# Tuning a nanobody against a C-type lectin domain

The target is a C-type lectin domain-containing protein, and the sequence used here may be just one domain of it.

Target sequence: ELLLHLAVLRLNKMITESGGKIFTSNGKYADFDATVEKCQEAGGSIATPRSPGENDAILHFVKTHNTYAYLGIKQSLIPGKFQFLNGAQLSYTNWYSNEPAGKGEEECVEMYTDGTWNDKRCNKNHLIVCQF

Starting nanobody: QVQLVESGGGLVQPGGSLRLSCAASGFTVRYYEMAWFRQAPGKEREGVSWLFPGDGSTTYVDSVKDRFTISRHNANNTVYLQMNMLKPEDTAIYYCAANNLYRTRSGEPAGRYWGQGTQVTVSS

Predicted starting complex, target first:
């Protein structure tokens, strides 16, 4: 029964997968803090791409909904340095050309519809994408 | 209601040591990126040391590496900067800073916070 439910989710493109991670969206929008909270409430975490494959898996939802999504990455107190929410240094990046360009006021990171990243204020209203 | 209060600054001779304290209230330091910054007269404020909330790793600028150590004591909600082998070029106002990279629990405030600073003077 669990295998059948997973097959239905895959068939309907409700989840994407990369390297053992599963990504999904509930189709709703929120600011960064609310996105983190909603993903935690569901038993997962905010979508955090650590490889090109994971980036593509998240991008599926961004493209399908034609809107941006926040990623699990924020600017450190080290100027211009971004890191994963657990404090780890970024091992993979996909910045849009000339990004990040904010002067410390854009602490959050959004994924564009082409899969590249931009630094942005954390109070915008973006698609919720979680990982499990 | 977030407050960072630095202490432990003072006048010290070259080669000496000081230990700065940053007492935090309104949040729990172990969940925050904590840092020390400094601003010398006529210069821009610069980061000195960083302590990250995840694995507890630390980073230092090259000019203080092996001389300064950032640490935290969770029981008293305080961050320290141990400064050894002090040089005249270390003279500055030292600021404690906090950054919430992620919301860990209901009620923890988000954002970046700064203390008012403590003076360190290294002179004969």
């Amino acid at each position: 029964e669990l295998l059948l439910h997973l097959a239905v989710l895959r068939l309907n493109k409700m989840i994407t997968e990369s390297g053992g991670k599963i990504f999904t969206s509930n189709g709703k929008y929120a600011d960064f803090d609310a996105t983190v909270e909603k993903c935690q409430e569901a038993g997962g975490s905010i979508a955090t791409p650590r490889s090109p494959g994971e980036n593509d898996a998240i991008l599926h939802f961004v493209k399908t909904h034609n809107t941006y999504a926040y990623l699990g990455i924020k600017q450190s107190l080290i100027p211009g340095k971004f890191q994963f929410l657990n404090g780890a240094q970024l091992s993979y990046t996909n910045w849009y050309s000339n990004e990040p360009a904010g002067k410390g006021e854009e602490e959050c990171v959004e994924m564009y519809t082409d899969g590249t990243w931009n630094d942005k204020r954390c109070n915008k209203n973006h698609l919720i994408v979680c990982q499990f | 209601q977030v407050q960072l209060v630095e202490s432990g600054g003072g006048l010290v001779q070259p080669g000496g040591s000081l230990r700065l304290s940053c007492a935090a209230s309104g949040f729990t330091v172990r969940y925050y990126e904590m840092a020390w910054f400094r601003q010398a007269p006529g210069k821009e404020r610069e980061g000195v040391s960083w302590l990250f909330p995840g694995d507890g790793s630390t980073t230092y600028v090259d000019s203080v590496k092996d001389r300064f150590t950032i640490s935290r004591h969770n029981a008293n909600n305080t961050v320290y900067l141990q400064m050894n082998m002090l040089k005249p070029e270390d003279t500055a106002i030292y600021y404690c800073a906090a950054n919430n990279l992620y919301r860990t629990r209901s009620g923890e405030p988000a954002g970046r916070y700064w203390g008012q600073g403590t003076q360190v003077t290294v002179s004969s």

Residues are numbered sequentially along each chain, without an antibody numbering scheme. Every structure and every effect on binding described here is a computational prediction, not a measurement.

The site includes a stretch of the target from Lys74 to Gly87, whose strands and loops present Leu77, Ile78, Gln83 and Leu85. Nearby are the target's Glu107 and a helix bearing Phe32, Asp33, Val36 and Glu37. The nanobody starts with all three binding loops (CDR1, CDR2 and CDR3) touching the target.

Each round mutates the parent sequence, meaning the best nanobody so far, and is judged against it. Mutations carry forward only when the variant becomes the new parent.

## Around the target's Leu77

What does round 1 achieve with tyrosine in place of Glu33 and asparagine in place of Leu101?

Prediction: The modelled interaction gets weaker. In the parent, Glu33 hydrogen-bonds to the target's Ser76 and Leu77 backbone, while Leu101 rests against the target's Gln83. The variant has no reliable pose, but a bulky ring may fit poorly where the carboxylate sat, and asparagine offers less nonpolar surface than leucine.

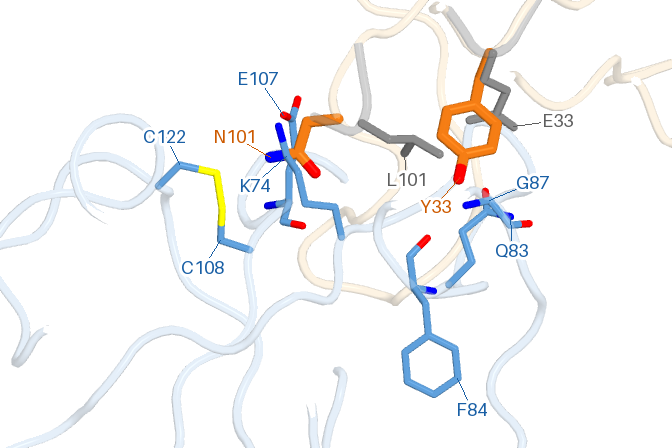
Tyrosine at 33 and asparagine at 101, overlaid on the parent's pose near target Lys74, Gln83 and Glu107, with old side chains gray, new ones orange and target residues blue. These views use one predicted model apiece and draw its polar contacts as dashes; only those that persist from model to model count as bonds in the text.

How does round 2 fare with valine in place of Asn99?

Prediction: This single mutation is predicted to weaken binding. Asn99 lies against the target's Leu77 and hydrogen-bonds to the backbone of Gln75. Valine's side chain cannot make that bond, a likely reason, though its own placement is uncertain.

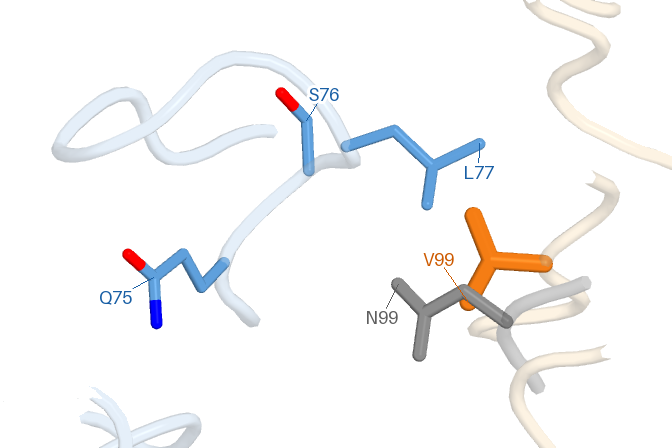
Valine at 99 beside target Gln75, Ser76 and Leu77.

Round 3 puts histidine in place of Glu33, serine in place of Asp55 and proline in place of Ala98. What follows?

Prediction: The variant is a poorer predicted binder, with no dependable pose. Asp55 has no consistent target contact and Ala98 only grazes the target's Leu77. Suspicion falls on losing Glu33's hydrogen bonds, although proline could also distort the base of CDR3.

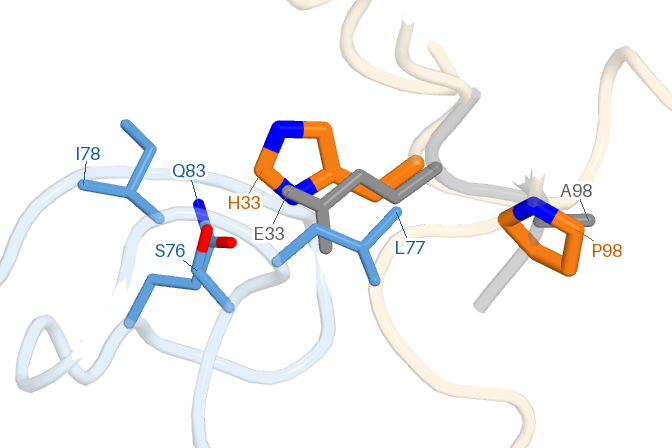
Histidine at 33 and proline at 98, overlaid on the parent's pose near target Ser76, Leu77 and Ile78.

What about round 4, with valine in place of Glu33, arginine in place of Trp50 and methionine in place of Thr59?

Prediction: The combination is predicted to be damaging. Trp50 covers the target's Leu77 and Ile78, while Thr59 merely brushes Ile78. The new pose is unresolved, but arginine would bring charge to a greasy patch, and valine cannot reproduce Glu33's hydrogen bonds.

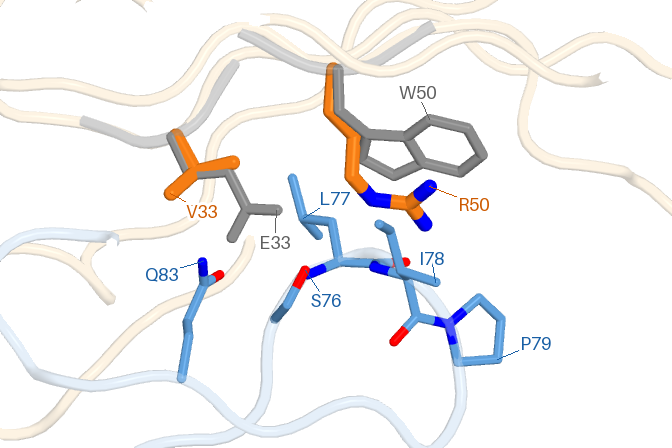
Arginine at 50 and valine at 33, overlaid on the parent's pose near target Ser76, Leu77 and Ile78.

## CDR3 and the target's helix

In round 5, what comes of leucine in place of both Asn100 and Pro109?

Prediction: The modelled interaction gets much stronger, and this becomes the parent sequence. Asn100 only skims the target's Lys74, and neither Pro109 nor the new leucines contact the target consistently. Elsewhere, the nanobody's Glu33 gains a hydrogen bond to the target's Gln83. Local contacts do not explain the gain, which may reflect a change in loop shape.

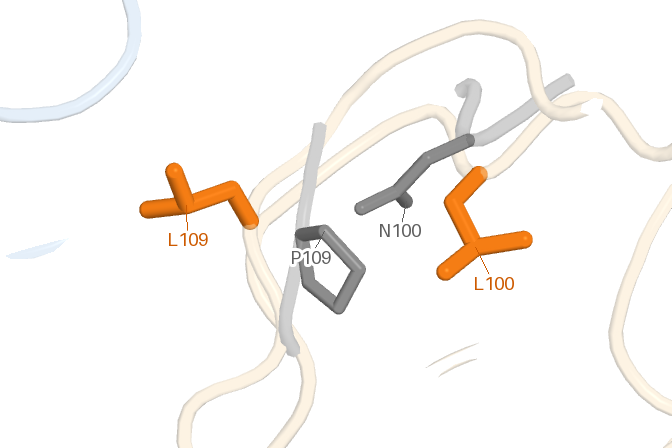
Leucines at 100 and 109, with no target residue close enough to draw.

Round 6 brings proline in place of Ala97, proline in place of Arg103 and arginine in place of Gly111. How does it compare?

Prediction: The trio is predicted to improve binding and joins the parent sequence. Pro97 packs against the target's Leu77, which alanine by now hardly reaches. Pro103 trades arginine's salt bridge with target Glu37 for packing against Asp33, Val36 and Glu37, while Arg111 just reaches target Lys74.

The nanobody's Ala110 also settles against target Phe32 and bonds through its backbone to Asp33. Trp50 gains a hydrogen bond to the target's Leu77 backbone, though Leu101 leaves Lys74. The prolines plausibly stiffen CDR3 in a shape that suits the helix.

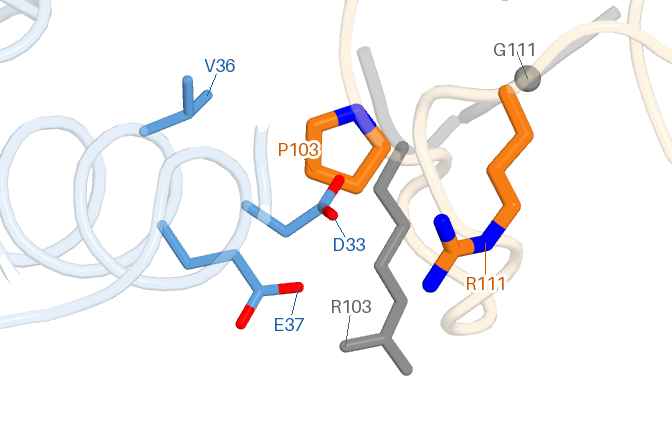
Proline at 103 and arginine at 111, shown with target Asp33, Val36 and Glu37.

What happens in round 7, with alanine in place of Pro97, arginine in place of Pro103 and proline in place of Leu109?

Prediction: These reversions are predicted to impair binding. Arg103 recovers its salt bridge with target Glu37, and Leu101 returns to target Lys74. But Ala97 scarcely meets the target's Leu77, position 109 loses a faint touch on Asp33, and Ala110 gives up Phe32 and its backbone bonds to Asp33 and Lys74. A close fit along the helix seems worth more than that salt bridge.

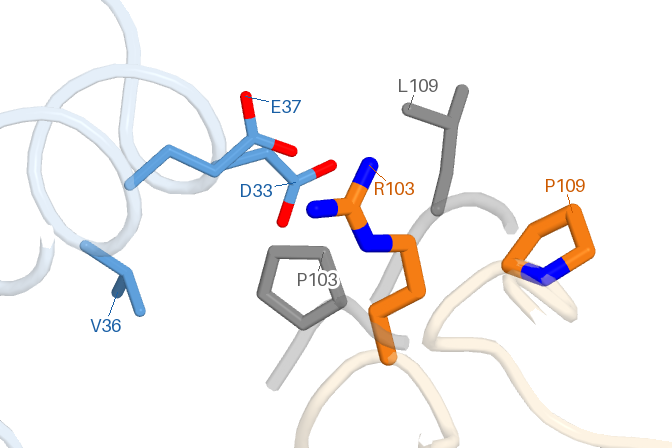
Arginine at 103 and proline at 109, shown with target Asp33, Val36 and Glu37.

## The target's loops, from Leu77 to Gly87

Round 8 has threonine in place of Met34, isoleucine in place of Trp50 and alanine in place of Tyr102. What is the effect?

Prediction: Modelled binding is far weaker, and no trustworthy pose emerges. Met34 has little target contact, but Tyr102 leans on the target's Leu85, and Trp50 both covers and hydrogen-bonds to the Leu77 loop. Removing these rings probably strips away packing, and isoleucine cannot supply the indole's hydrogen bond.

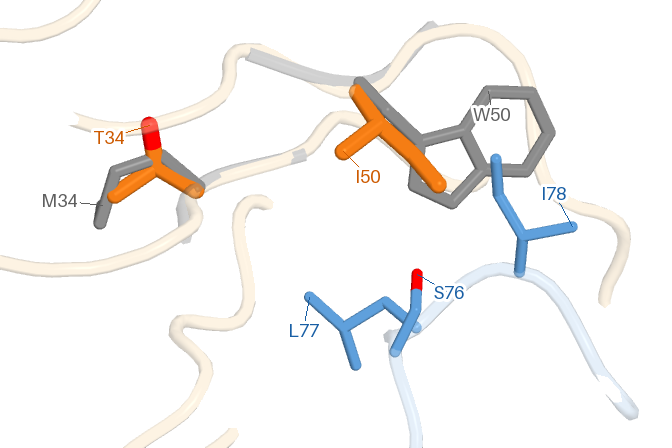
Isoleucine at 50 and threonine at 34, overlaid on the parent's pose near target Ser76, Leu77 and Ile78.

How does round 9 do with methionine in place of Phe52, tryptophan in place of Leu101 and lysine in place of Arg112?

Prediction: It is a much poorer predicted binder, and the pose shifts. Met52 keeps the target's Ile78 but loses Gln83. Trp101 lies on target Asn86 and Gly87, whereas leucine sat on Gln83 and Leu85. Lys112 retains target Leu77 and the salt bridge to Glu107, but drops arginine's hydrogen bond to the Ser76 backbone. The nanobody's Glu33, Pro53 and Thr59 also lose contacts, suggesting that similar chemistry in different shapes disturbs the wider fit.

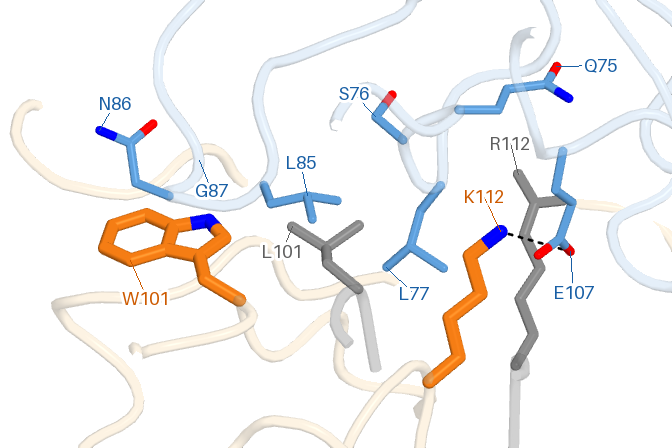
Lysine at 112 and tryptophan at 101, with target residues including Ser76, Leu85, Asn86 and Glu107.

What does round 10 yield with serine in place of Gly54 and phenylalanine in place of Pro97?

Prediction: The pair is predicted to be severely damaging. Gly54 lightly touches the target's Asn86, and Pro97 already sits against Leu77. Larger side chains may crowd either spot, though the pose is too uncertain to tell.

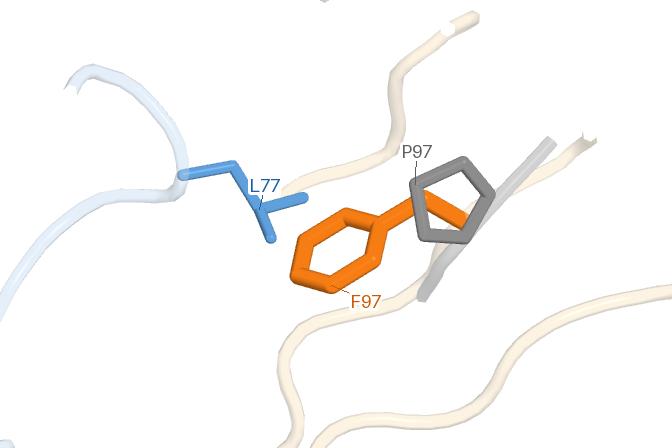
Phenylalanine at 97, overlaid on the parent's pose beside target Leu77.

Round 11 tries histidine in place of Pro53, valine in place of Tyr102 and glutamate in place of Arg111. Where does that lead?

Prediction: The modelled interaction weakens sharply, leaving no convincing pose. Pro53 nestles against the target's Gly87, where histidine may be too large. Valine may fall short of target Leu85, which Tyr102 reaches, and glutamate puts negative charge near the target's acidic Asp33.

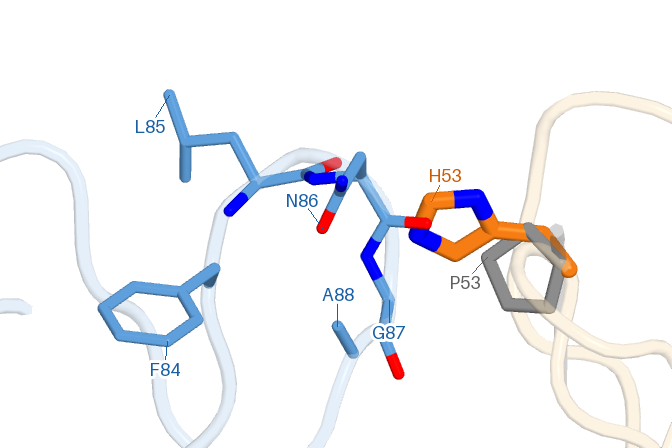
Histidine at 53, overlaid on the parent's pose near target Leu85, Asn86 and Gly87.

And round 12, with tyrosine in place of Leu101 and serine in place of Ala110?

Prediction: These mutations are predicted to impair binding greatly. Leu101 fits against the target's Gln83 and Leu85, and Ala110 against Phe32. No reliable pose is available, but both replacements add bulk and a hydroxyl where nonpolar side chains fit closely.

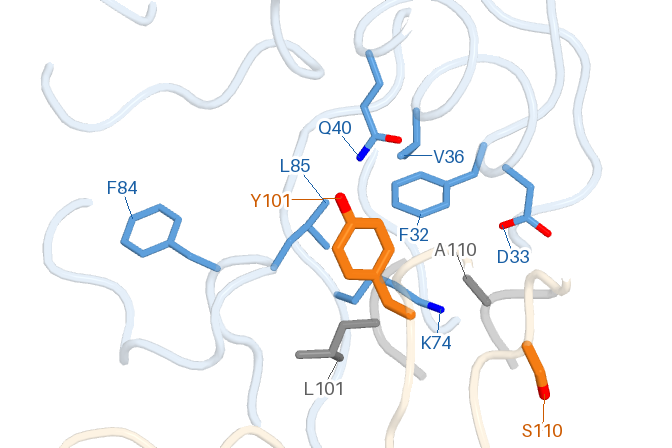
Tyrosine at 101 and serine at 110, with target residues including Phe32, Asp33, Lys74 and Leu85.

## CDR3 near the target's Asp33 and Glu107

What does serine in place of Arg105 do in round 13?

Prediction: It is predicted to be advantageous and enters the parent sequence. Neither residue contacts the target consistently, but the nanobody's Arg111 now forms a salt bridge with target Asp33. The benefit appears indirect, perhaps from removing a positive charge within the same loop.

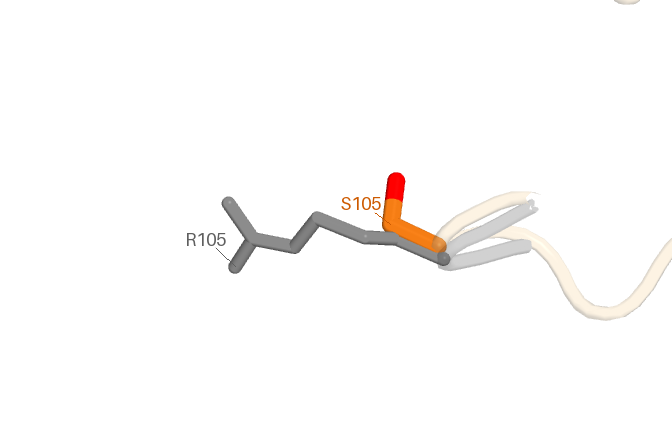
Serine at 105, with no target residue near enough to show.

How does round 14 turn out, with glutamate in place of Ala110 and asparagine in place of Arg111?

Prediction: The modelled interaction gets much weaker as the pose shifts. Glu110 loses alanine's hold on the target's Phe32, Asp33 and Lys74, perhaps repelled by Asp33. Asn111 swaps the Asp33 salt bridge for a hydrogen bond to target Glu107 and packing against Cys122. The nanobody's Tyr31, Tyr32 and Phe52 find new contacts, but its Glu33, Pro53 and Pro97 lose established ones.

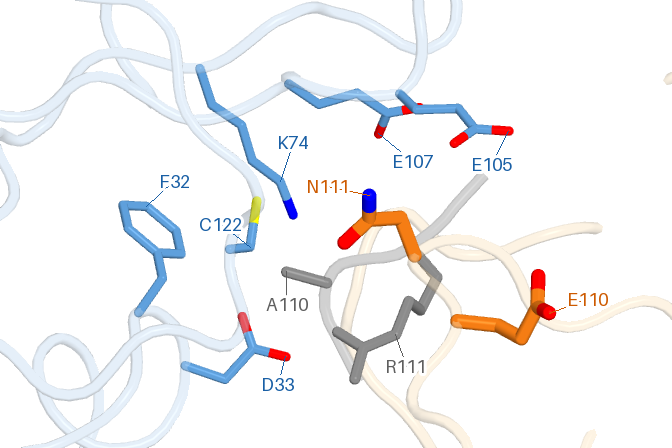
Asparagine at 111 and glutamate at 110, with target residues including Phe32, Asp33, Glu107 and Cys122.

What results in round 15 from leucine in place of Arg112?

Prediction: This mutation alone is predicted to weaken binding substantially. Leucine still touches the target's Leu77, but loses the salt bridge to Glu107 and the hydrogen bond to the Ser76 backbone. The nanobody's Pro53, Pro97 and Leu101 lose packing too, so arginine's polar tip probably anchors the broader interface.

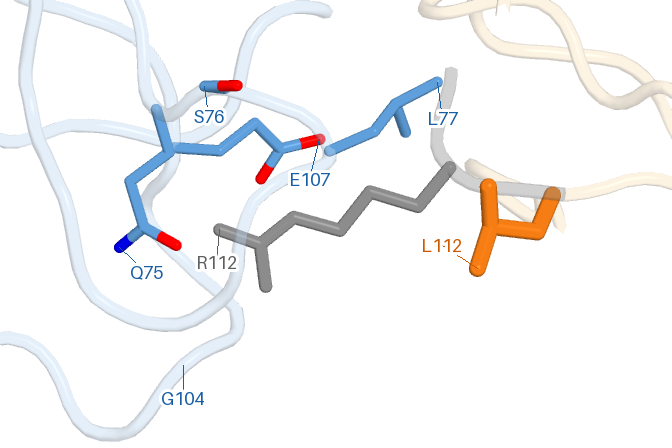
Leucine at 112, with target residues including Ser76, Leu77 and Glu107.

What changes in round 16 with histidine in place of Leu109?

Prediction: The mutation is predicted to be tolerated, with essentially no change, and the parent stays. Histidine hydrogen-bonds to the target's Asp33, where leucine simply packs, but Arg111 loses its salt bridge to that same residue. The exchange appears to balance out.

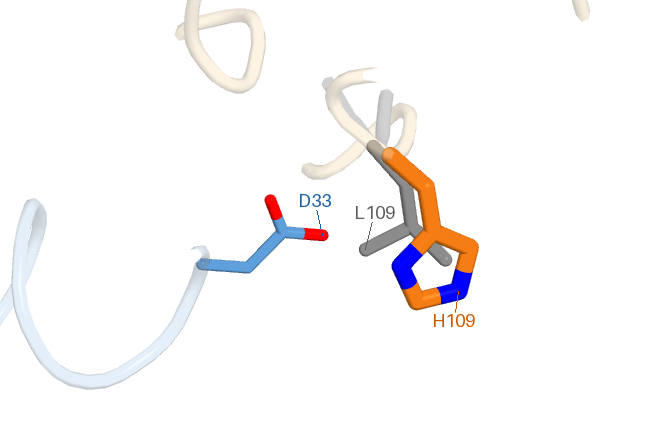
Histidine at 109 beside target Asp33.

## The whole interface

The best design comes from round 13 and is a far better predicted binder than the start, with a confidently modelled interface. It carries Pro97, Leu100, Pro103, Ser105, Leu109 and Arg111, all in CDR3.

Final nanobody: QVQLVESGGGLVQPGGSLRLSCAASGFTVRYYEMAWFRQAPGKEREGVSWLFPGDGSTTYVDSVKDRFTISRHNANNTVYLQMNMLKPEDTAIYYCPANLLYPTSSGELARRYWGQGTQVTVSS

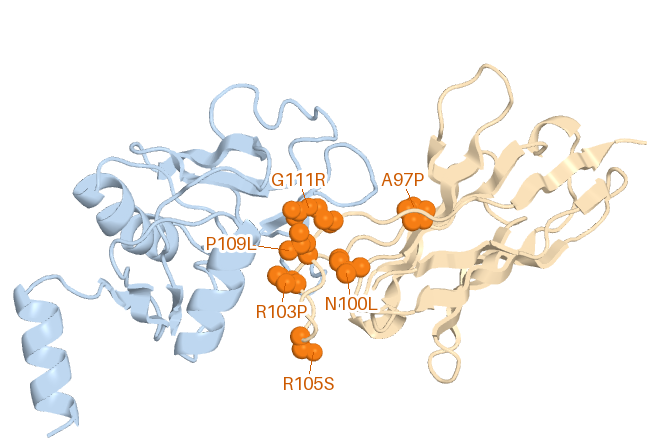
The final complex, with the target pale blue, the nanobody pale orange and side chains that differ from the start as orange spheres.

## What this target wants from a binder

The predictions favor enclosing the target's Leu77 with the nanobody's Ala35, Phe37, Trp50 and Pro97, while polar side chains satisfy the neighboring backbone. Asn99 and Arg112 have the clearest support, since each is tested alone: an amide for the target's Gln75 backbone, and a long, positive side chain reaching Ser76 and Glu107. The nanobody's Glu33 adds hydrogen bonds to target Ser76, Leu77 and Gln83.

Further along, they favor aromatic Phe52 on target Ile78, Leu101 and Tyr102 on Leu85, and compact Pro53 and Gly54 beside Gly87 and Asn86. At the target's helix, they favor Pro103 and a small Ala110, with Arg111 facing Asp33 and either leucine or histidine at 109. Leu100 and Ser105 show that positions without steady target contact also deserve attention.

The predictions argue against purely hydrophobic replacements at nanobody positions 99 and 112. More tentatively, because these mutations come in groups, they disfavor replacing Glu33 or Trp50, shrinking Tyr102, adding bulky rings at 53, 97 or 101, and placing acidic side chains at 110 or 111.